Shaping a three-helix minibinder against a PepSY-like protein

The target, a PepSY-like beta-lactamase inhibitor from Pedobacter: MKKAILSIALLLSLTVSFADEKDSKSAAKSGNVAENVLRQFAYNFYNATDVKWNINEKFQTAFFKLNDKPAYALYNLQNEFLVATQIVKAEEFSKTALKNINDTYAGAKIQKIVKIISRPSDFQFSDDTGSYWVSLISAEKQVILLVSPEDNITTVTSIKY

The starting binder, 63 residues long: MSFLERLAKELSEEDSEIAEDVMALYSAIEKLMKDDGGGDDDEDEVMFVAAVLVYILIRRRRR

Computed backbone of the complex, before any changes:
Amino acid sequence: MKKAILSIALLLSLTVSFADEKDSKSAAKSGNVAENVLRQFAYNFYNATDVKWNINEKFQTAFFKLNDKPAYALYNLQNEFLVATQIVKAEEFSKTALKNINDTYAGAKIQKIVKIISRPSDFQFSDDTGSYWVSLISAEKQVILLVSPEDNITTVTSIKY
Amino acid sequence: MSFLERLAKELSEEDSEIAEDVMALYSAIEKLMKDDGGGDDDEDEVMFVAAVLVYILIRRRRR
Repeated sequence: MKKAILSIALLLSLTVSFADEKDSKSAAKSGNVAENVLRQFAYNFYNATDVKWNINEKFQTAFFKLNDKPAYALYNLQNEFLVATQIVKAEEFSKTALKNINDTYAGAKIQKIVKIISRPSDFQFSDDTGSYWVSLISAEKQVILLVSPEDNITTVTSIKY
Repeated sequence: MSFLERLAKELSEEDSEIAEDVMALYSAIEKLMKDDGGGDDDEDEVMFVAAVLVYILIRRRRR
């Protein structure tokens, strides 16, 4: 297997080099999600269950369940909502989307799917909402796809082994 | 070269501060996933979720 493992380790090593503080310890000790963020979250994700928060020097991040599927919501330190995602299964795709994926990448297996589920209403990001980011694995390569709510497929990148 | 490596290369060409955002987000997701009982086989998921979120954030910051 190629050097993907070494490259990930390099990125993590850079994190150690850049991290002057122990983010995990700081987040656990502070435990302080901004009240404003908690209110926004409760309003926008009123059906959320099993909510957990992490706060670090850049983000206030929620991990939770929606319809029993894992989801993340991301806020900056100025208490602004940035983006939310949900990990979903291929069963959420329409038959058309599944056909389009299989026709384009026959023999590839869906590995992971991340759906974009929420955006600030005061921004014009509507073409991101409901889109899916898909990791496909085949014998020769990994492919990252973007699947639109209209079932259109765009190849973001392709990585040969 | 993994998806994360390729994404990191593309992003560093556009914004030299992206590395801090990537690592902060990866760390947050990793901690949250470990607290939910995630194992070592979930590391690829953490990486993929983090990469997607960073990519969207950078696209939205473009002028």

The site lay mostly on the target's strands. Binder helix 1 sat by target Ile144 and Ile159, helix 2 ran past Lys52, Asn54, Lys58 and Phe59, and helix 3 crossed Tyr72, Val83, Val114 and Trp133. Nothing here was measured: all structures and effects on binding were computed. Each mutant was compared with the parent sequence, meaning the best binder up to that point.

The first mutant carried F3S, E5L, A28L and V52I, and its predicted association was strongly disfavored relative to the parent. Binder Phe3 had rested on target Ile144 and Ile159, Glu5 on Ser7, Ala28 on Asn54, and Val52 on Trp133. The mutant could not be docked reliably, so its contacts offered no explanation.

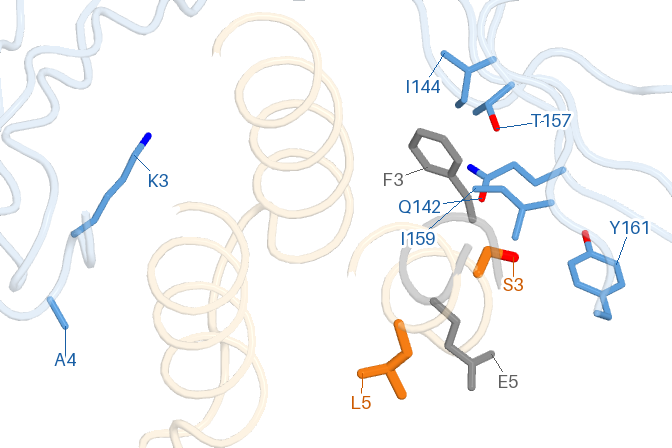
F3S and E5L near target Gln142, Ile144 and Ile159, with old side chains gray, new ones orange and target residues blue. Here and below, any dashes link polar atoms that lie close in one sampled model; the description keeps to bonds found in a majority of the models.

With D35E and L53F, the binder outperformed the parent in predicted binding. Binder Leu53 had touched target Val83 and Thr85; phenylalanine kept both and reached Tyr72 and Leu74, plausibly filling a hydrophobic patch more completely. Binder Glu35 leaned on target Lys52, replacing a backbone hydrogen bond. This mutant became the parent sequence.

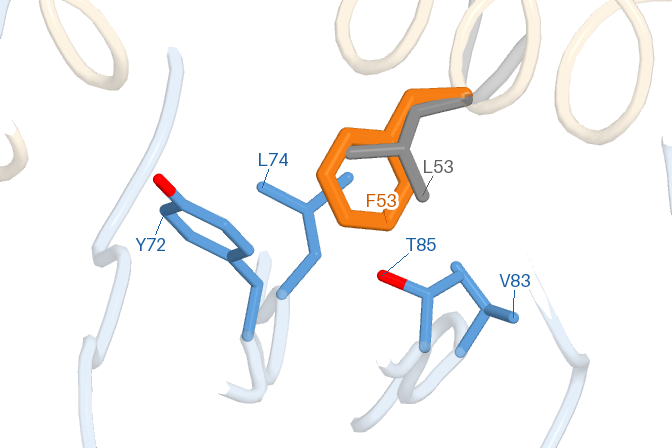
L53F with target Tyr72, Leu74, Val83 and Thr85.

Given F3G, R6F, E20A and L57T, predicted affinity decreased. Binder positions 3 and 6 lost hold of the target around Ile159, Ala20 could not keep the salt bridge to target Lys58, and Thr57 gave up leucine's packing on target Phe59 and Leu82. The binder shifted, and any of these losses could have contributed.

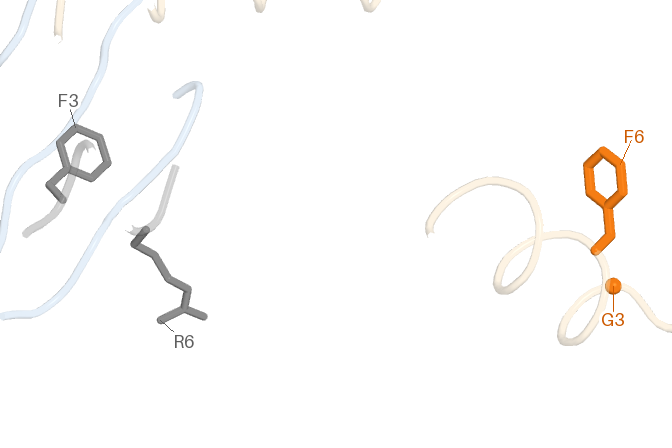
F3G and R6F, with the old binder overlaid on the new pose and no target residue near enough to draw.

Once D21Q, S27W, I29R and F53L were made, the modelled grip was far looser. The mutations removed the binder charge paired with target Lys58, put arginine where Ile29 had met target Tyr72, and undid the new phenylalanine; Ser27 had made no lasting contact. No trustworthy pose emerged to distinguish their effects.

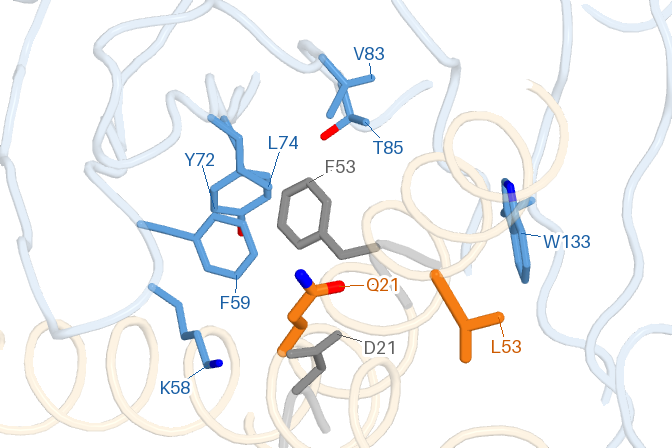
F53L and D21Q with target Lys58, Phe59, Tyr72 and Leu74.

For the mutant carrying E43S, F48V, Y55G and R63F, computed association was heavily disfavored. Binder Phe48 had nestled among target Lys112, Val114, Trp133, Val134, Ser135 and Ile144, whereas valine only grazed the site. Gly55 lost tyrosine's packing on target Trp133 and Val156, position 63 left target Phe125, and position 43 remained out of contact. Stripping two rings from helix 3 probably explained much of the drop.

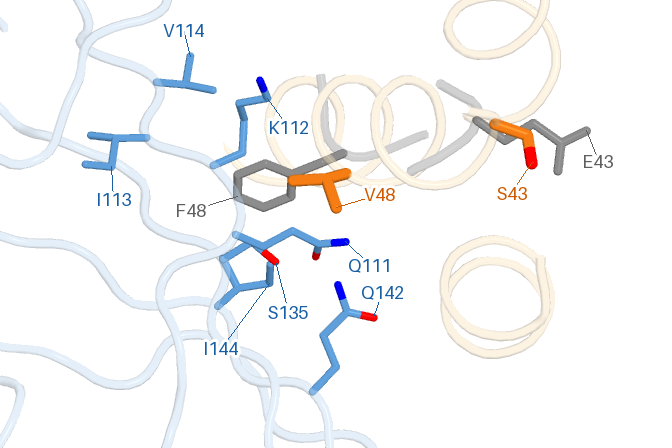
F48V and E43S with target Lys112, Val114, Ser135 and Ile144.

The set F3S, A28L, E45A and R60Q badly underperformed the parent in the prediction. Binder Ser3 hydrogen-bonded to target Gln142 but abandoned Ile144 and Ile159. Ala45 lost the salt bridge to target Lys112, and Gln60 lost the hydrogen bond to the target's Leu82 backbone. Binder Leu28 added contacts with target Thr61 and Phe63, but the pose moved and neighboring packing was lost, possibly through crowding.

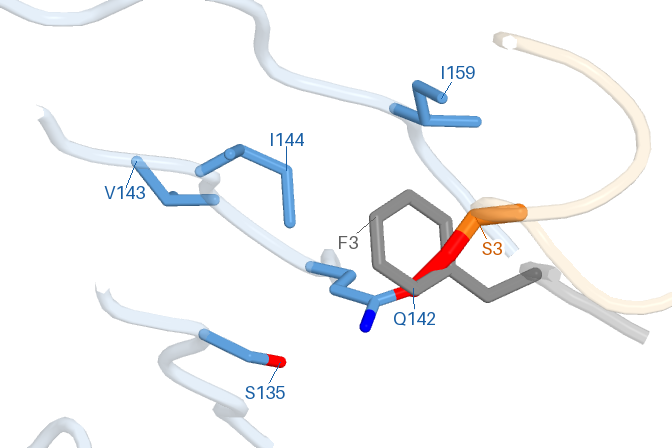
F3S with target Gln142, Ile144 and Ile159.

With E10D and E30M, expected affinity fell. Binder Glu10 had only brushed target Ile159, and neither new residue engaged the target, so contacts did not explain the result. Aspartate favors helices less than glutamate, which may have mattered.

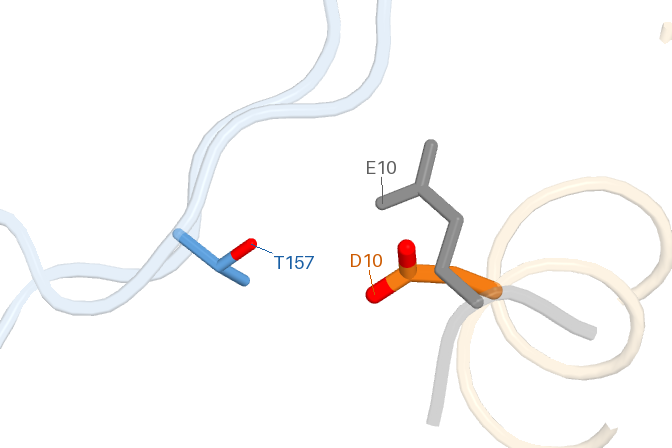
E10D near target Thr157, with the old binder overlaid on the new pose.

After L7V and A28E, the binder was predicted to hold much more loosely. Binder Leu7 had covered target Ile144 and Ile159, which the shorter valine scarcely reached. Binder Glu28 gained hydrogen bonds to target Asn56, Thr61 and the Ile55 backbone. These may not have repaid the lost packing and the cost of taking a carboxylate out of water.

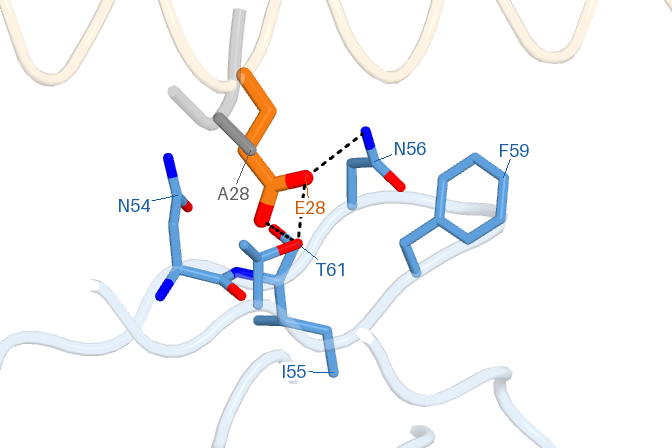
A28E with target Asn54, Ile55, Asn56 and Thr61.

For M23L with L57M, predicted association was weaker than the parent's. Binder position 23 had no stable contact either way. Met57 kept target Phe59 but lost Leu82, suggesting that branched leucine fitted this spot better, although binder Leu7 also slipped off target Ile144.

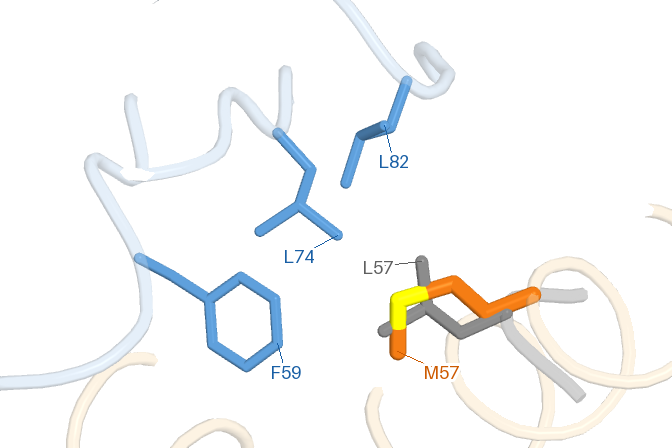
L57M with target Phe59, Leu74 and Leu82.

The pair E30S and E35D roughly matched the parent in computed binding, and the parent was retained. Binder position 30 stayed clear of the target, and Asp35 regained its backbone hydrogen bond to target Lys52. Since this reversal cost nothing evident, the earlier gain probably came from L53F.

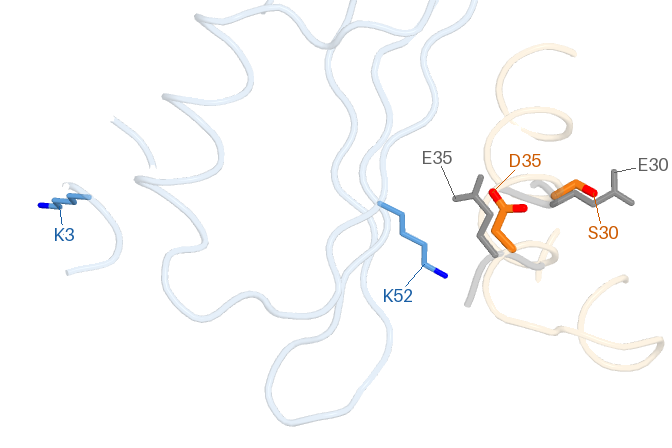
E35D and E30S with target Lys3 and Lys52.

Given E20L and L32F, predicted affinity dropped sharply. Binder Leu20 still touched target Lys58 but could not form a salt bridge. Binder Phe32 kept leucine's contacts with target Lys52, Trp53, Asn54, Thr61 and Phe63 and added Ala62 and Tyr72. Yet the binder moved, perhaps because the ring was too large for a space already well filled.

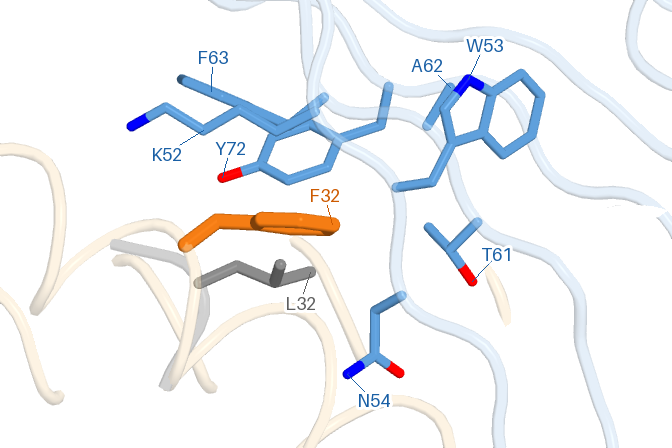
L32F with target Lys52, Asn54, Thr61, Phe63 and Tyr72.

Once L7Y, I18A, A51V and V52I were made, the modelled grip was far tighter. Binder Tyr7 kept target Ile159 and exchanged Ile144 for Thr157, while Val51 reached Ile144, which alanine had not. Binder Ile52 brought more bulk to the same target residues, Val114 and Trp133, and position 18 remained off the interface. Binder Arg6, Asp44 and Glu45 gained contacts with target Tyr161, Gln111 and Tyr72, respectively, while Glu20 lost its salt bridge. Fuller hydrophobic coverage was a plausible cause, though no single mutation could be credited. All four passed into the new parent sequence.

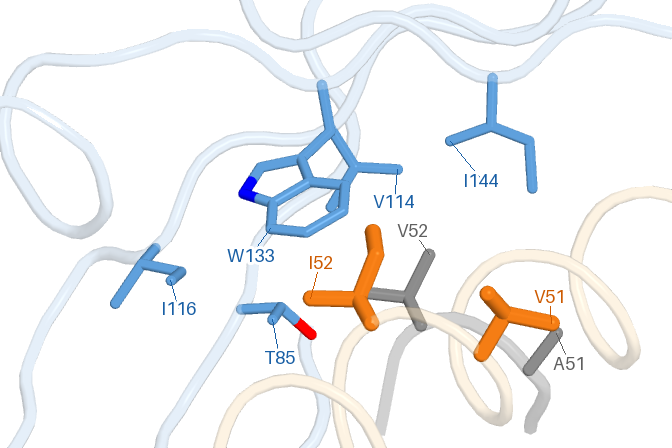
V52I and A51V with target Val114, Trp133 and Ile144.

For the binder carrying Y7R and E20K, computed association was less favorable. Binder Arg7 kept target Thr157 but lost Ile159, and the pose shifted. Binder Lys20 lay against target Lys58, bringing like charges together. Either change could have been costly.

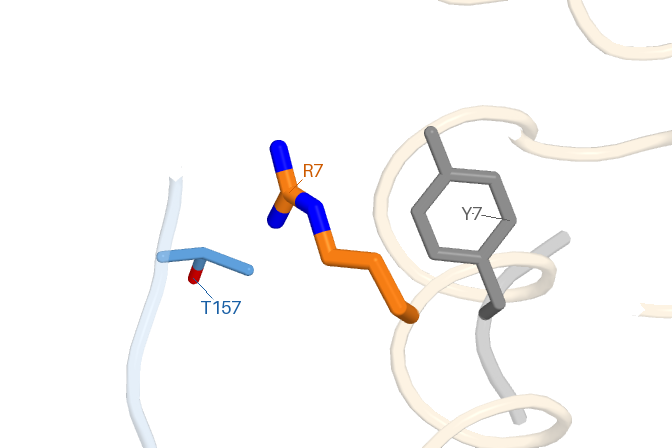
Y7R near target Thr157, with the old binder overlaid on the new pose.

R6F with E35D was predicted to bind about as well as the parent, which stayed in place. Binder Phe6 kept target Ile159 but lost arginine's contact with Tyr161 and its hydrogen bond to the Lys160 backbone. Either acid at binder position 35 only skimmed target Lys52. As the pose adjusted, binder Phe3 spread onto target Val143, Thr157 and Ser158, perhaps compensating.

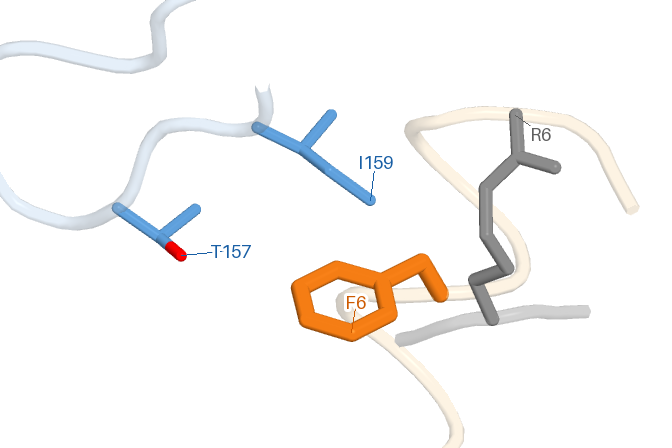
R6F near target Thr157 and Ile159, with the old binder overlaid on the new pose.

With R6H, D21M, L25N and R59K, expected affinity decreased greatly. Binder Met21 lost the salt bridge to target Lys58, polar Asn25 kept target Phe59 but lost Leu74, and Lys59 let go of target Phe123. Binder His6 retained only target Ile159, as the tolerated phenylalanine had, so the other mutations seemed likelier causes.

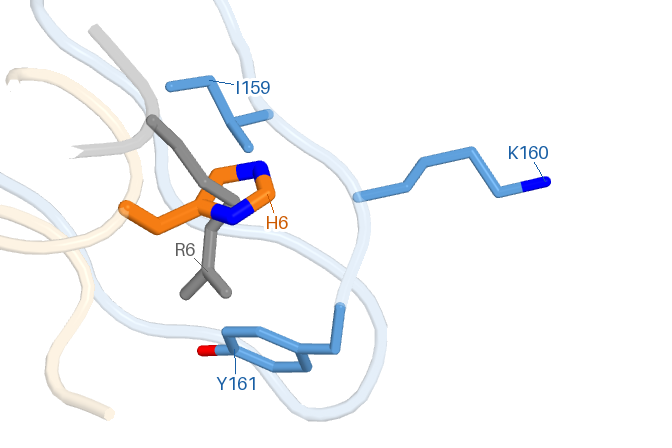
R6H with target Ile159, Lys160 and Tyr161.

After F48D and F53W, the predicted hold was much looser. Binder Asp48 hydrogen-bonded to target Ser135 and Gln142 but vacated the hydrophobic surface of Val114, Trp133 and Ile144. Binder Trp53 gained a hydrogen bond to target Thr85 and lost Val83. The pose moved, and the new polar bonds apparently could not replace the packing.

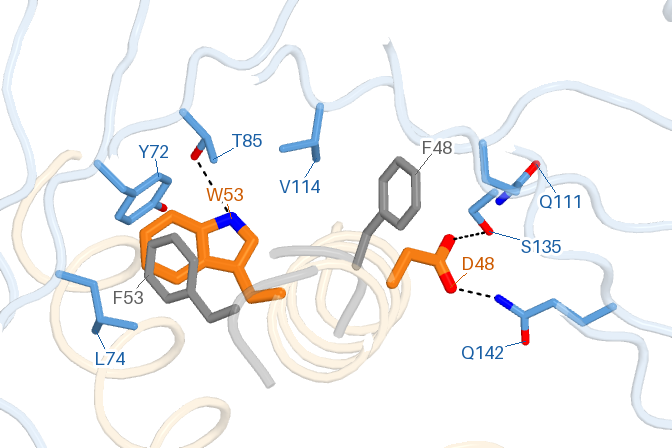
F48D and F53W with target Tyr72, Thr85, Val114, Ser135 and Gln142.

For E10Q with Y55M, modelled association was disfavored relative to the parent. Binder position 10 remained at the fringe of target Ile159. Met55 kept target Trp133 but lost Val156 as the binder shifted, suggesting that tyrosine's broad ring covered this surface better.

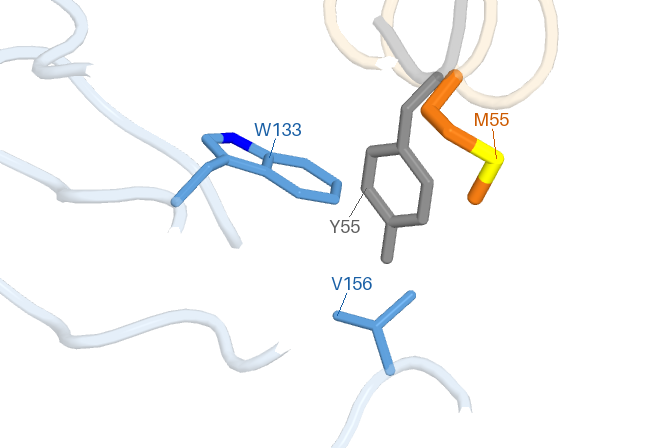
Y55M near target Trp133 and Val156, with the old binder overlaid on the new pose.

The best design overall carried L7Y, I18A, D35E, A51V, V52I and L53F. It had a confidently modelled interface and was predicted to bind far better than the starting binder.

Its sequence: MSFLERYAKELSEEDSEAAEDVMALYSAIEKLMKEDGGGDDDEDEVMFVAVIFVYILIRRRRR

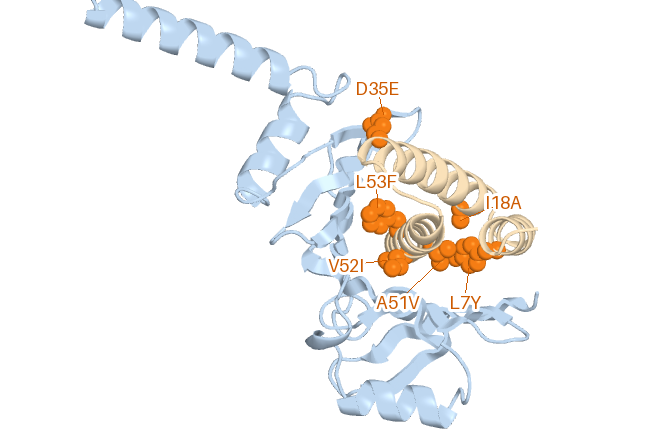
The final complex, with the target pale blue, the binder pale orange and side chains differing from the start as orange spheres.

For this target, the predictions favored well-fitted hydrophobic side chains, above all on binder helix 3: Phe48 by target Val114, Trp133 and Ile144; Phe53 on Tyr72, Leu74 and Val83; Tyr55 on Trp133 and Val156; and Leu57 on Phe59 and Leu82. Binder Val51 and Ile52 filled in around them. On helix 1, they favored aromatic Phe3 and Tyr7 over target Ile159. On helix 2, they favored leucines at 25 and 32 and a small Ala28, with binder Asp21 and helix 3's Glu45 pairing with target Lys58 and Lys112. Binder positions 6 and 35 allowed some latitude.

Because mutations came in groups, these preferences remained inferences. The predictions argued against shrinking the aromatic anchors, trading their packing for hydrogen bonds, enlarging binder positions 28 and 32, and placing a positive charge beside target Lys58.